# Fitting a nanobody to RNA polymerase sigma-70

An aspartate sits in the middle of a helical patch on RNA polymerase subunit sigma-70, facing arginines from the CDR2 and CDR3 loops of a 117-residue nanobody. We follow that nanobody one mutation at a time, comparing each variant with the best so far, the working design. Every complex here is a computed model, and every binding outcome is a prediction rather than a measurement.

Target: MTLQELSEHYQLRAQLEKDEDILYNLRMAAIPSAHPLDGMPRAPGVSDKVGALAIAIVDMEERISYLKERIAQQEGKISAWISTIENDQTRQIFRMRFIGCLTWAEVAQVIGGRNTENGVKSVCYRYLGASPDGCGGE

Starting nanobody: QVQLVESGGGLVQAGGSLRLSCAASGITFSALIFAWYRQDPGKQRALVARIYRFGSTDYDDSVKGRFTISRDNAKNTVHLQMNSLKPEDTAVYYCNARNLDRYEEYWGQGTQVTVSS

Predicted complex (target, then binder):
């Protein structure tokens, strides 16, 4: 497991949040306004616009569902790898950072004791550098 | 009741710095996406920066490298650090929050930032 592979999970979660924000905008655009002119015939284009937004919403929902499935698969892979870490504290640091998506500062606070943001970060980077599958490979 | 309260605006010389703050109350802070918008007189509000629930960010190109959005979930605050300010940055700045799960959006009252040449 490399730092690049662990970082991809963060990137997928970031993309999911952005796509969810886009879906929010699409759904808000699909909410009908009040009809200020009662008695006027409804123009055919109003139905077409609502239909186009509905299609865009479904397409975005499918993309989000795909991203969620990929994130779940990636979490499974990362979680399985984290379970191979023998040191209990190192294992918990990786789990909080790369599964729980806590910041390094939050991880240090949860672990407590003499642990600092830079200290917990260094634990992870040293472990990845010493791994047979570390950054750059061998 | 959800409230967003901005502070930290004011008058500053070009090249100076300001730090805007947005305090949120009445809602679960960690569930929200936050943004700063700014509005010139007679124009629509324009996105300046956005910060997502897990800390990723987006910036308008005109402020990249000069502005930094951040969030402090423990203090229920969002910040905009504005460095190397230009007269073109003069605007009313608004804190914005979205709850994507509930389809809710909230706005602060705005804080004036004025950059003199």
């Amino acid at each position: 497991m490399t730092l690049q592979e662990l970082s991809e999970h963060y990137q997928l979660r970031a993309q999911l949040e952005k796509d969810e924000d886009i879906l929010y905008n699409l759904r808000m655009a699909a909410i009908p306004s009040a009809h200020p002119l009662d008695g006027m015939p409804r123009a055919p284009g109003v139905s077409d616009k609502v239909g186009a937004l509905a299609i865009a919403i479904v397409d975005m929902e499918e993309r989000i569902s795909y991203l969620k499935e990929r994130i779940a698969q990636q979490e499974g892979k990362i979680s399985a790898w984290i379970s191979t870490i023998e040191n209990d504290q190192t294992r918990q640091i990786f789990r909080m950072r790369f599964i729980g998506c806590l910041t390094w500062a939050e991880v240090a606070q949860v672990i407590g004791g003499r642990n600092t943001e830079n200290g917990v970060k260094s634990v992870c980077y040293r472990y990845l550098g010493a791994s047979p599958d570390g950054c750059g490979g061998e | 009741q959800v409230q967003l309260v901005e502070s930290g605006g004011g008058l500053v010389q070009a090249g100076g710095s300001l730090r805007l703050s947005c305090a949120a109350s009445g809602i679960t802070f960690s569930a929200l996406i936050f943004a700063w918008y700014r509005q010139d007189p007679g124009k629509q509000r324009a996105l300046v920066a956005r910060i997502y629930r897990f800390g990723s960010t987006d910036y308008d190109d005109s402020v990249k490298g000069r502005f930094t959005i951040s969030r402090d979930n423990a203090k229920n605050t969002v910040h905009l650090q504005m460095n190397s300010l230009k007269p073109e940055d003069t605007a009313v700045y608004y804190c914005n929050a979205r709850n994507l799960d509930r389809y809710e959006e909230y706005w602060g009252q705005g804080t004036q930032v004025t950059v003199s040449s």

Residues are numbered sequentially along each chain, not by an antibody scheme. The aspartate is target D21, and it forms salt bridges with binder R50 and R98. To one side, CDR2 meets the target's charged E17, K18 and E20. To the other, CDR3 lies against target Y24 and reaches N25 and R27.

Round 1. L100K puts a lysine in place of a CDR3 leucine that rests against target E20, D21 and Y24. The mutation is predicted to weaken binding, so the starting sequence remains the working design. The variant has no reliable modeled position on the target. Although the nearby acids might seem to invite a positive charge, this spot probably prefers a nonpolar side chain.

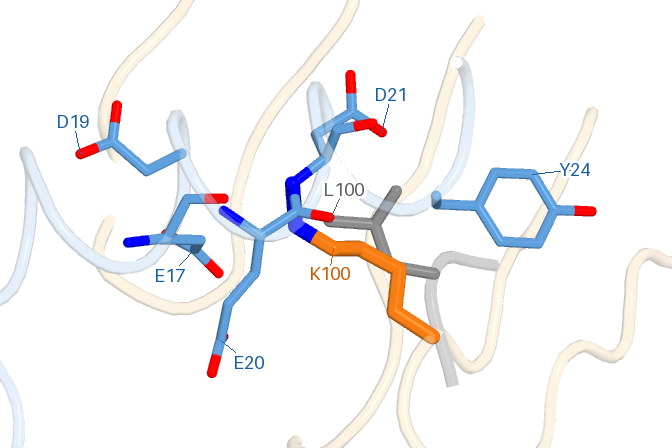
L100K beside target E17, D19, E20, D21 and Y24, with the old side chain in gray, the new one in orange and target residues in blue. Only one of the repeated predictions is pictured each time, with dashes for its possible hydrogen bonds; the discussion ignores those that don't recur across predictions.

Round 2. E105K reverses the charge of a CDR3 glutamate that only grazes target Y24. It ranks worse, and the glutamate stays. The modeled complex becomes uncertain, and such a faint original contact does not explain why.

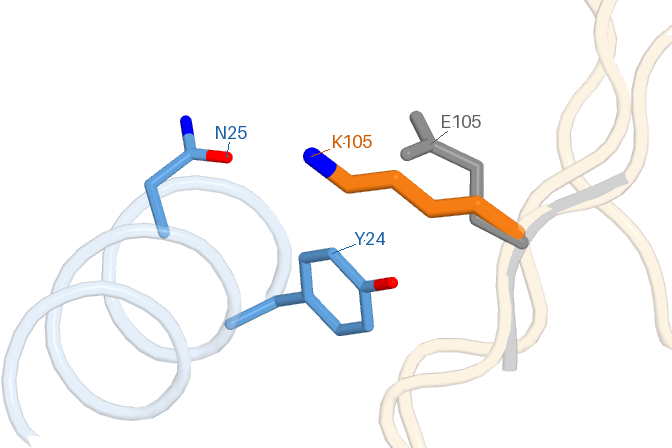
E105K, overlaid on the earlier design's pose, with target Y24 and N25.

Round 3. Binder R98 forms a salt bridge with target D21, leans on Y24 and hydrogen bonds to N25. R98K, which swaps one positive side chain for another, is predicted to strengthen binding and enters the working design. Lysine makes the same contacts, so they do not account for the gain. Its compact charged tip may simply fit more easily beside binder R50, which shares the aspartate.

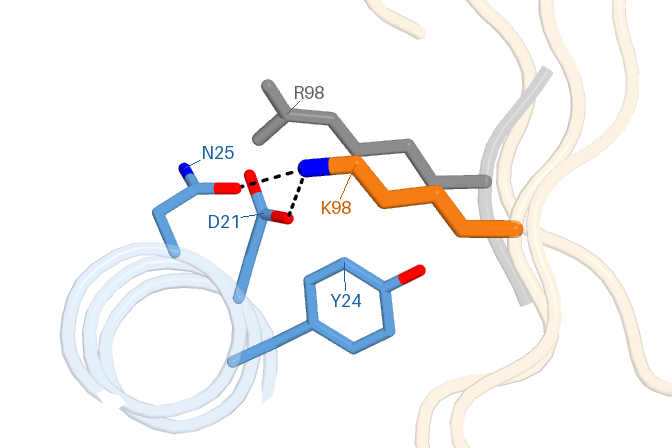
R98K with target D21, Y24 and N25.

Round 4. S56T adds a methyl group to a CDR2 serine that lightly brushes target A14 and K18. The variant ranks far worse and is dropped. No dependable arrangement of the complex emerges. Threonine branches close to the backbone and might disturb the loop's shape, but that is a guess.

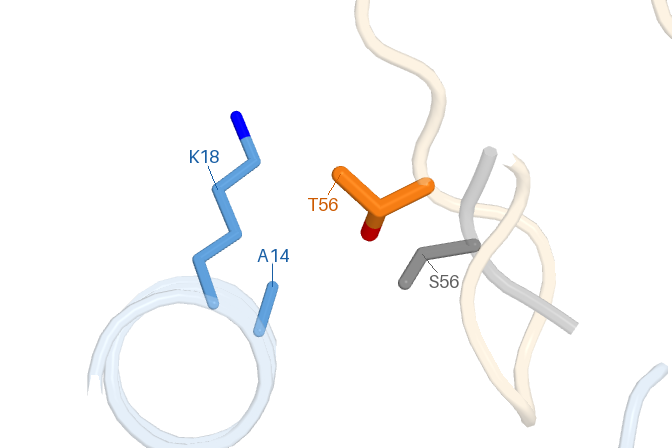
S56T near target A14 and K18.

Round 5. Y52R replaces a CDR2 tyrosine lying across target E17, K18 and D21. Predicted binding weakens, and the tyrosine is kept. Arginine covers the same residues and adds a salt bridge to D21, while binder F54 gains packing against target Y10 and A14. However, binder R53 loses its salt bridge to E20, and binder Y103 stops packing against R27. Those losses may outweigh the new contacts.

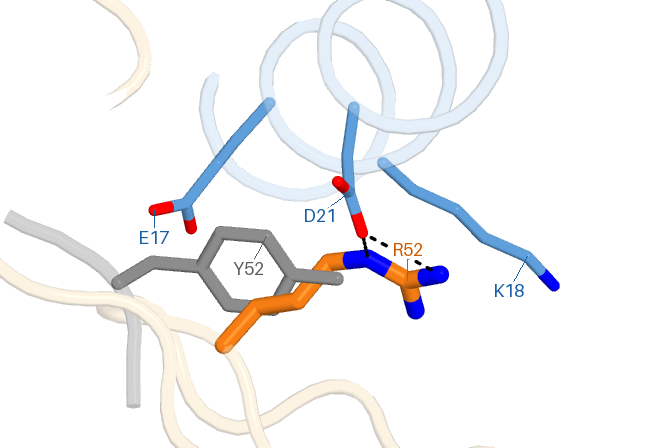
Y52R with target E17, K18 and D21.

Round 6. E105D shortens the binder glutamate at the edge of target Y24 while preserving its charge. This is predicted to weaken binding sharply, so E105 stays. The variant cannot be placed on the target with confidence. Since lysine and aspartate both lose ground, charge alone seems an unlikely explanation, and glutamate may instead help CDR3 hold its shape.

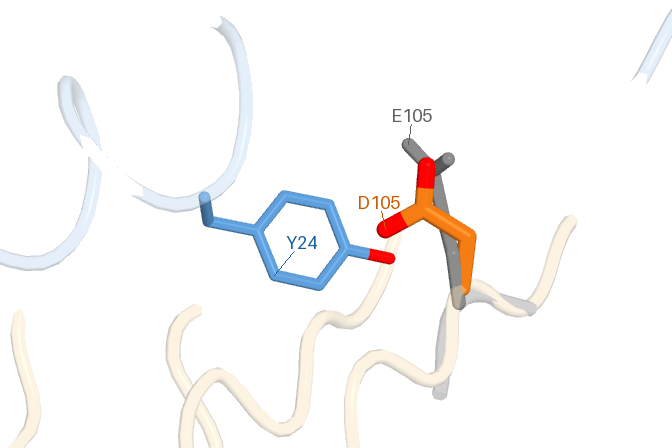
E105D, overlaid on the earlier design's pose, with target Y24.

Round 7. F54Y adds a hydroxyl to a CDR2 phenylalanine that sits against target R13 and C101 and has a backbone hydrogen bond with Y10. It ranks about the same, and the working design keeps F54. Tyrosine retains the hydrogen bond and the C101 contact but loses the packing against R13, apparently at little net cost.

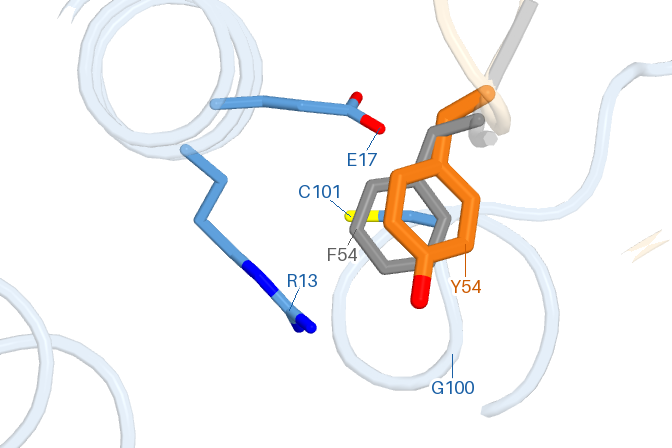
F54Y among target R13, E17, G100 and C101.

Round 8. L100A trims the binder leucine that meets target E20, D21 and Y24 down to a methyl side chain. The result ranks far worse and is set aside. Its binding geometry is too uncertain to read. Together with L100K, this suggests that the position needs both bulk and nonpolar character.

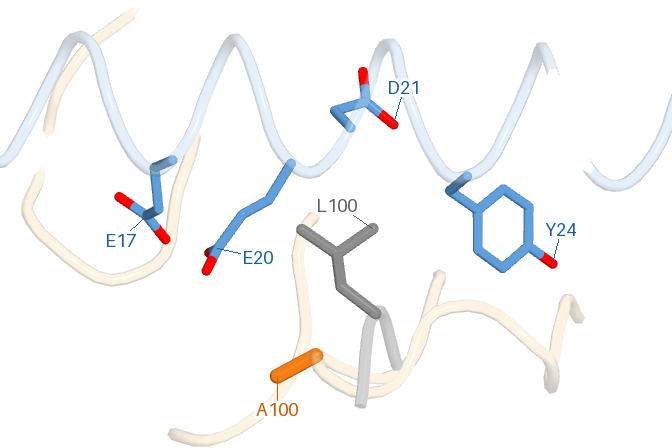
L100A, overlaid on the earlier design's pose, with target E17, E20, D21 and Y24.

Round 9. N99H introduces a ring at a CDR3 asparagine that has only marginal contact with target Y24. Predicted binding is essentially unchanged, and N99 remains. Histidine is just as peripheral, which may be why the swap matters so little.

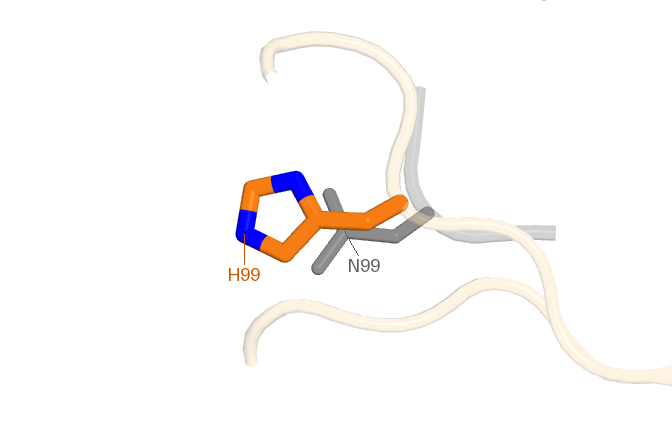
N99H, with no target residue close enough to be drawn.

Round 10. G55R places a long, positive side chain on a CDR2 glycine that has no consistent contact with the target. The variant ranks better and becomes the working design, alongside the earlier R98K. Arginine lies against target T103 and forms a salt bridge with E106. The gain likely comes from extending the interface to an acid that glycine cannot reach.

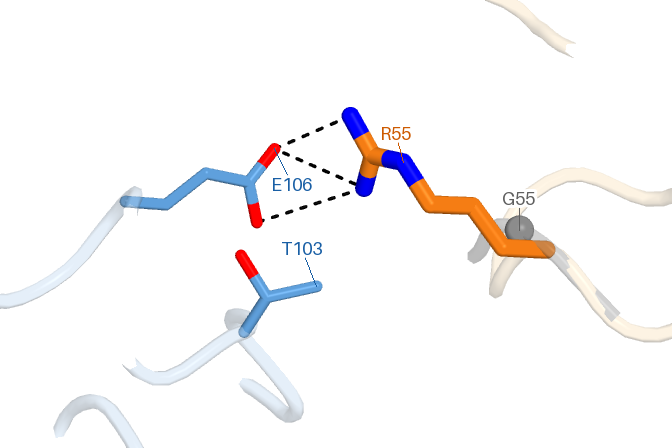
G55R with target T103 and E106.

Round 11. In CDR1, I33 nestles against target D21, and I33T makes it smaller and more polar. The mutation is predicted to weaken binding and is not kept. Threonine makes no lasting contact with the target, and binder R53 also loses its packing against E17. Isoleucine's bulk probably helps fill the space beside the central aspartate.

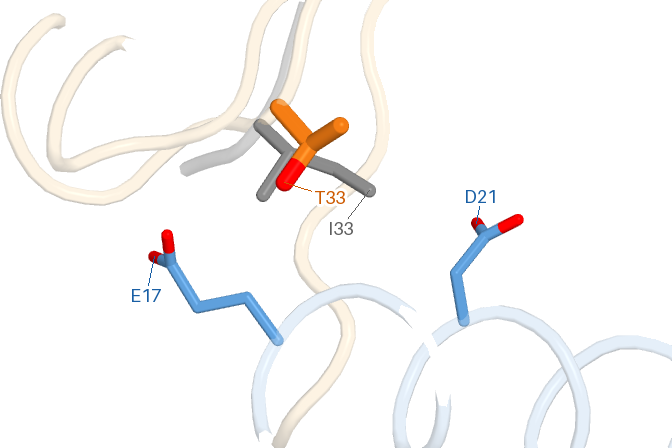
I33T near target E17 and D21.

Round 12. In the current model, binder F54 touches target R13, E17 and C101 and has backbone hydrogen bonds with Y10 and E17. F54Q trades its ring for a polar amide. The ranking hardly moves, so phenylalanine stays. Glutamine reproduces all of those contacts, suggesting that they do not require an aromatic ring.

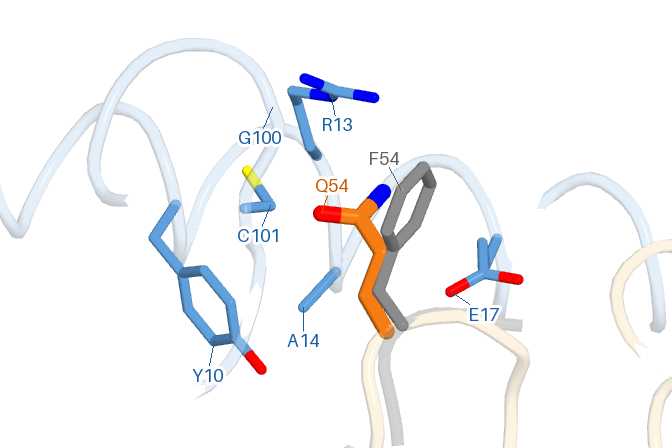
F54Q among target Y10, R13, A14, E17, G100 and C101.

Round 13. Y103H puts a smaller ring in place of a CDR3 tyrosine that presses against target Y24 and R27 and hydrogen bonds to R27. It ranks worse, leaving the working design as it is. Histidine only skims those residues, and binder I33 shifts its packing from target D21 to E17. The shorter side chain appears to lack the necessary reach.

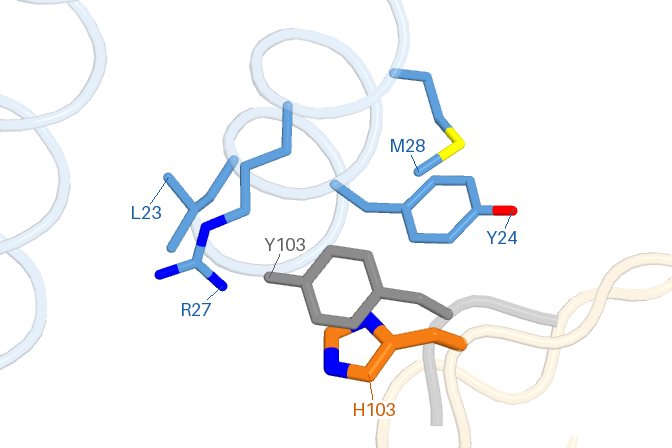
Y103H with target L23, Y24, R27 and M28.

Round 14. E104F swaps in an aromatic ring for a CDR3 glutamate that scarcely meets target Y24. Binding is predicted to weaken, and E104 is retained. Phenylalanine engages Y24 no more than glutamate does, so the contacts leave the decline unexplained.

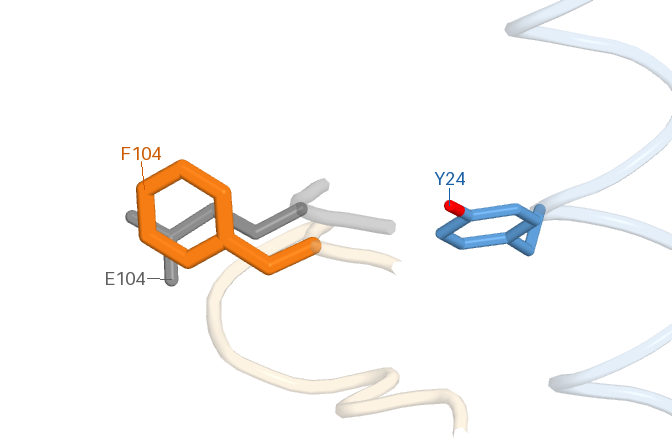
E104F near target Y24.

Round 15. Y103R offers a long, charged replacement for the binder tyrosine that contacts target Y24 and R27. This variant ranks worse and is discarded. The tyrosine's packing and hydrogen bond disappear, the new positive charge lands near R27, and binder I33 again moves from target D21 to E17. Lost contacts plausibly hurt both replacements at this position, with repulsion an added burden for arginine.

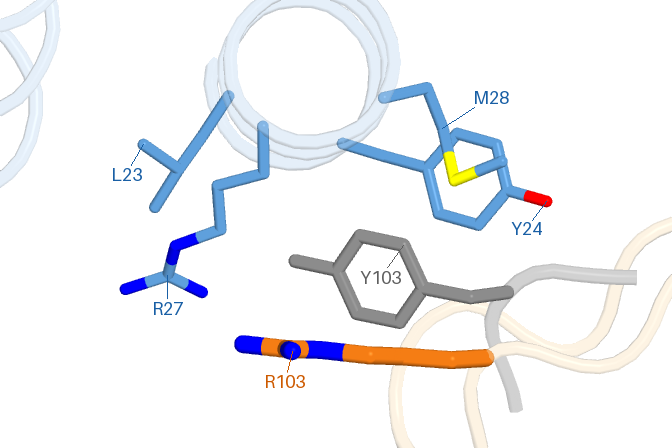
Y103R with target L23, Y24, R27 and M28.

Round 16. R50A cuts back the CDR2 arginine that forms a salt bridge with target D21. Predicted binding weakens greatly, so R50 stays. Alanine has no stable contact with the target, and binder I33 trades D21 for E17 here too. It seems that binder K98 cannot make up for the missing positive partner of the aspartate.

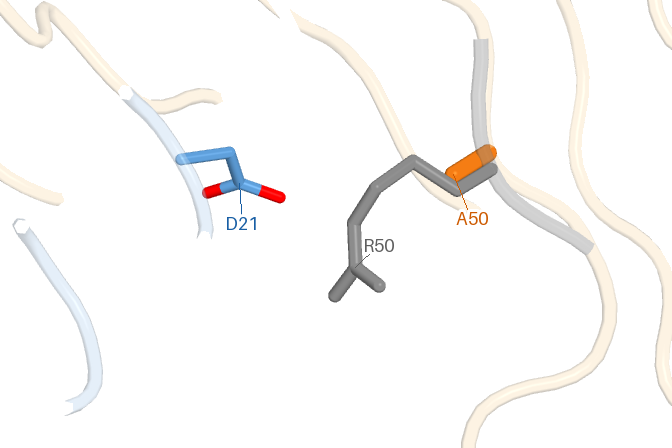
R50A with target D21.

Round 17. F54L substitutes a branched, nonpolar side chain for the binder ring that rests on target R13, E17 and C101. It is predicted to strengthen binding and joins the working design. Leucine preserves that packing and the backbone hydrogen bonds with Y10 and E17, and it also packs against Y10. Neither tyrosine nor glutamine adds this contact, so a closer fit in shape is a reasonable explanation.

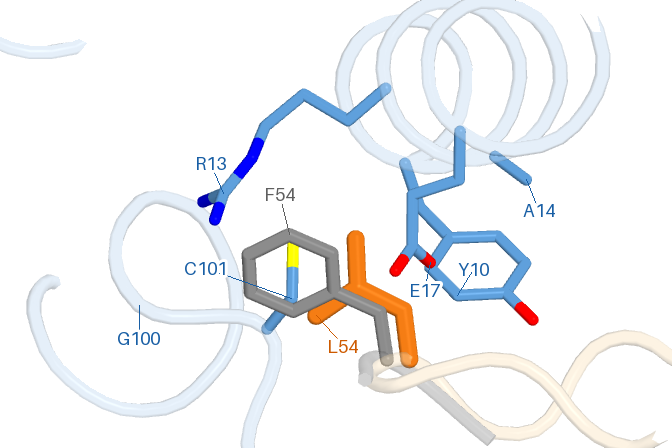
F54L among target Y10, R13, A14, E17, G100 and C101.

Round 18. R55E reverses the charge of the binder arginine that lies against target T103 and pairs with E106. It ranks worse, and arginine is kept. Glutamate loses those contacts and brings a negative charge close to E106, supporting the idea that charge pairing underlies the benefit of G55R.

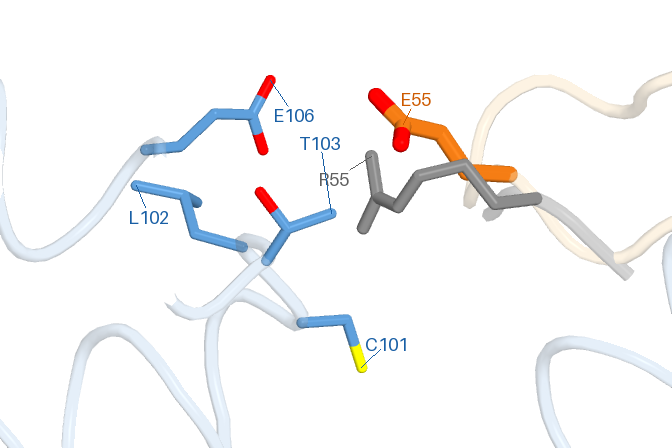
R55E with target C101, L102, T103 and E106.

The best design overall carries F54L, G55R and R98K. It ranks far better than the starting nanobody, and its interface is predicted with confidence.

Final nanobody: QVQLVESGGGLVQAGGSLRLSCAASGITFSALIFAWYRQDPGKQRALVARIYRLRSTDYDDSVKGRFTISRDNAKNTVHLQMNSLKPEDTAVYYCNAKNLDRYEEYWGQGTQVTVSS

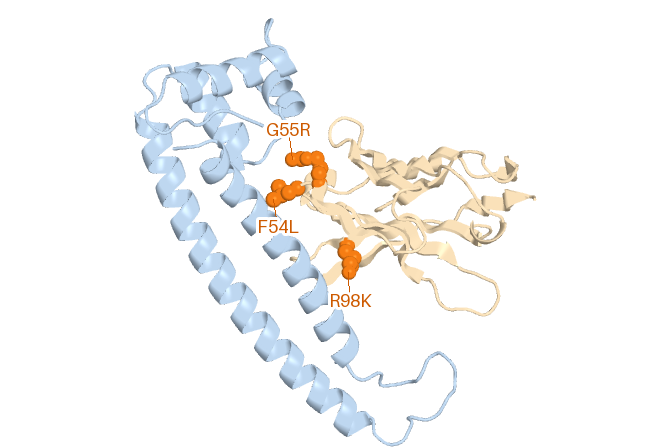
The whole final complex, with the target in pale blue, the binder in pale orange and side chains that differ from the start as orange spheres.

So what does this target want from a binder? The predictions favor charges matched to its own, starting at target D21. Binder R50 and K98 pair with that aspartate, with lysine preferred to arginine at 98. Binder R55 extends the pattern to target E106. In the model, binder R53 also pairs with target E17 and E20, and binder D58 with K18, though neither position is tested by mutation.

Around those charges, the predictions favor side chains that cover the helical surface. On the binder, that means nonpolar bulk at I33 and L100, a tyrosine at 52 across target E17, K18 and D21, and another at 103 against target Y24 and R27. Binder position 54 tolerates aromatic and polar residues, but leucine does best among those tried.

The changes to avoid are shrinking binder I33, R50, L100 or Y103, trading Y52 or L100 for a positive residue just because acids are nearby, and placing like charges beside target R27 or E106. Binder S56, E104 and E105 also deserve care despite their faint contacts: at 56 and 105, even a conservative mutation is predicted to weaken binding sharply.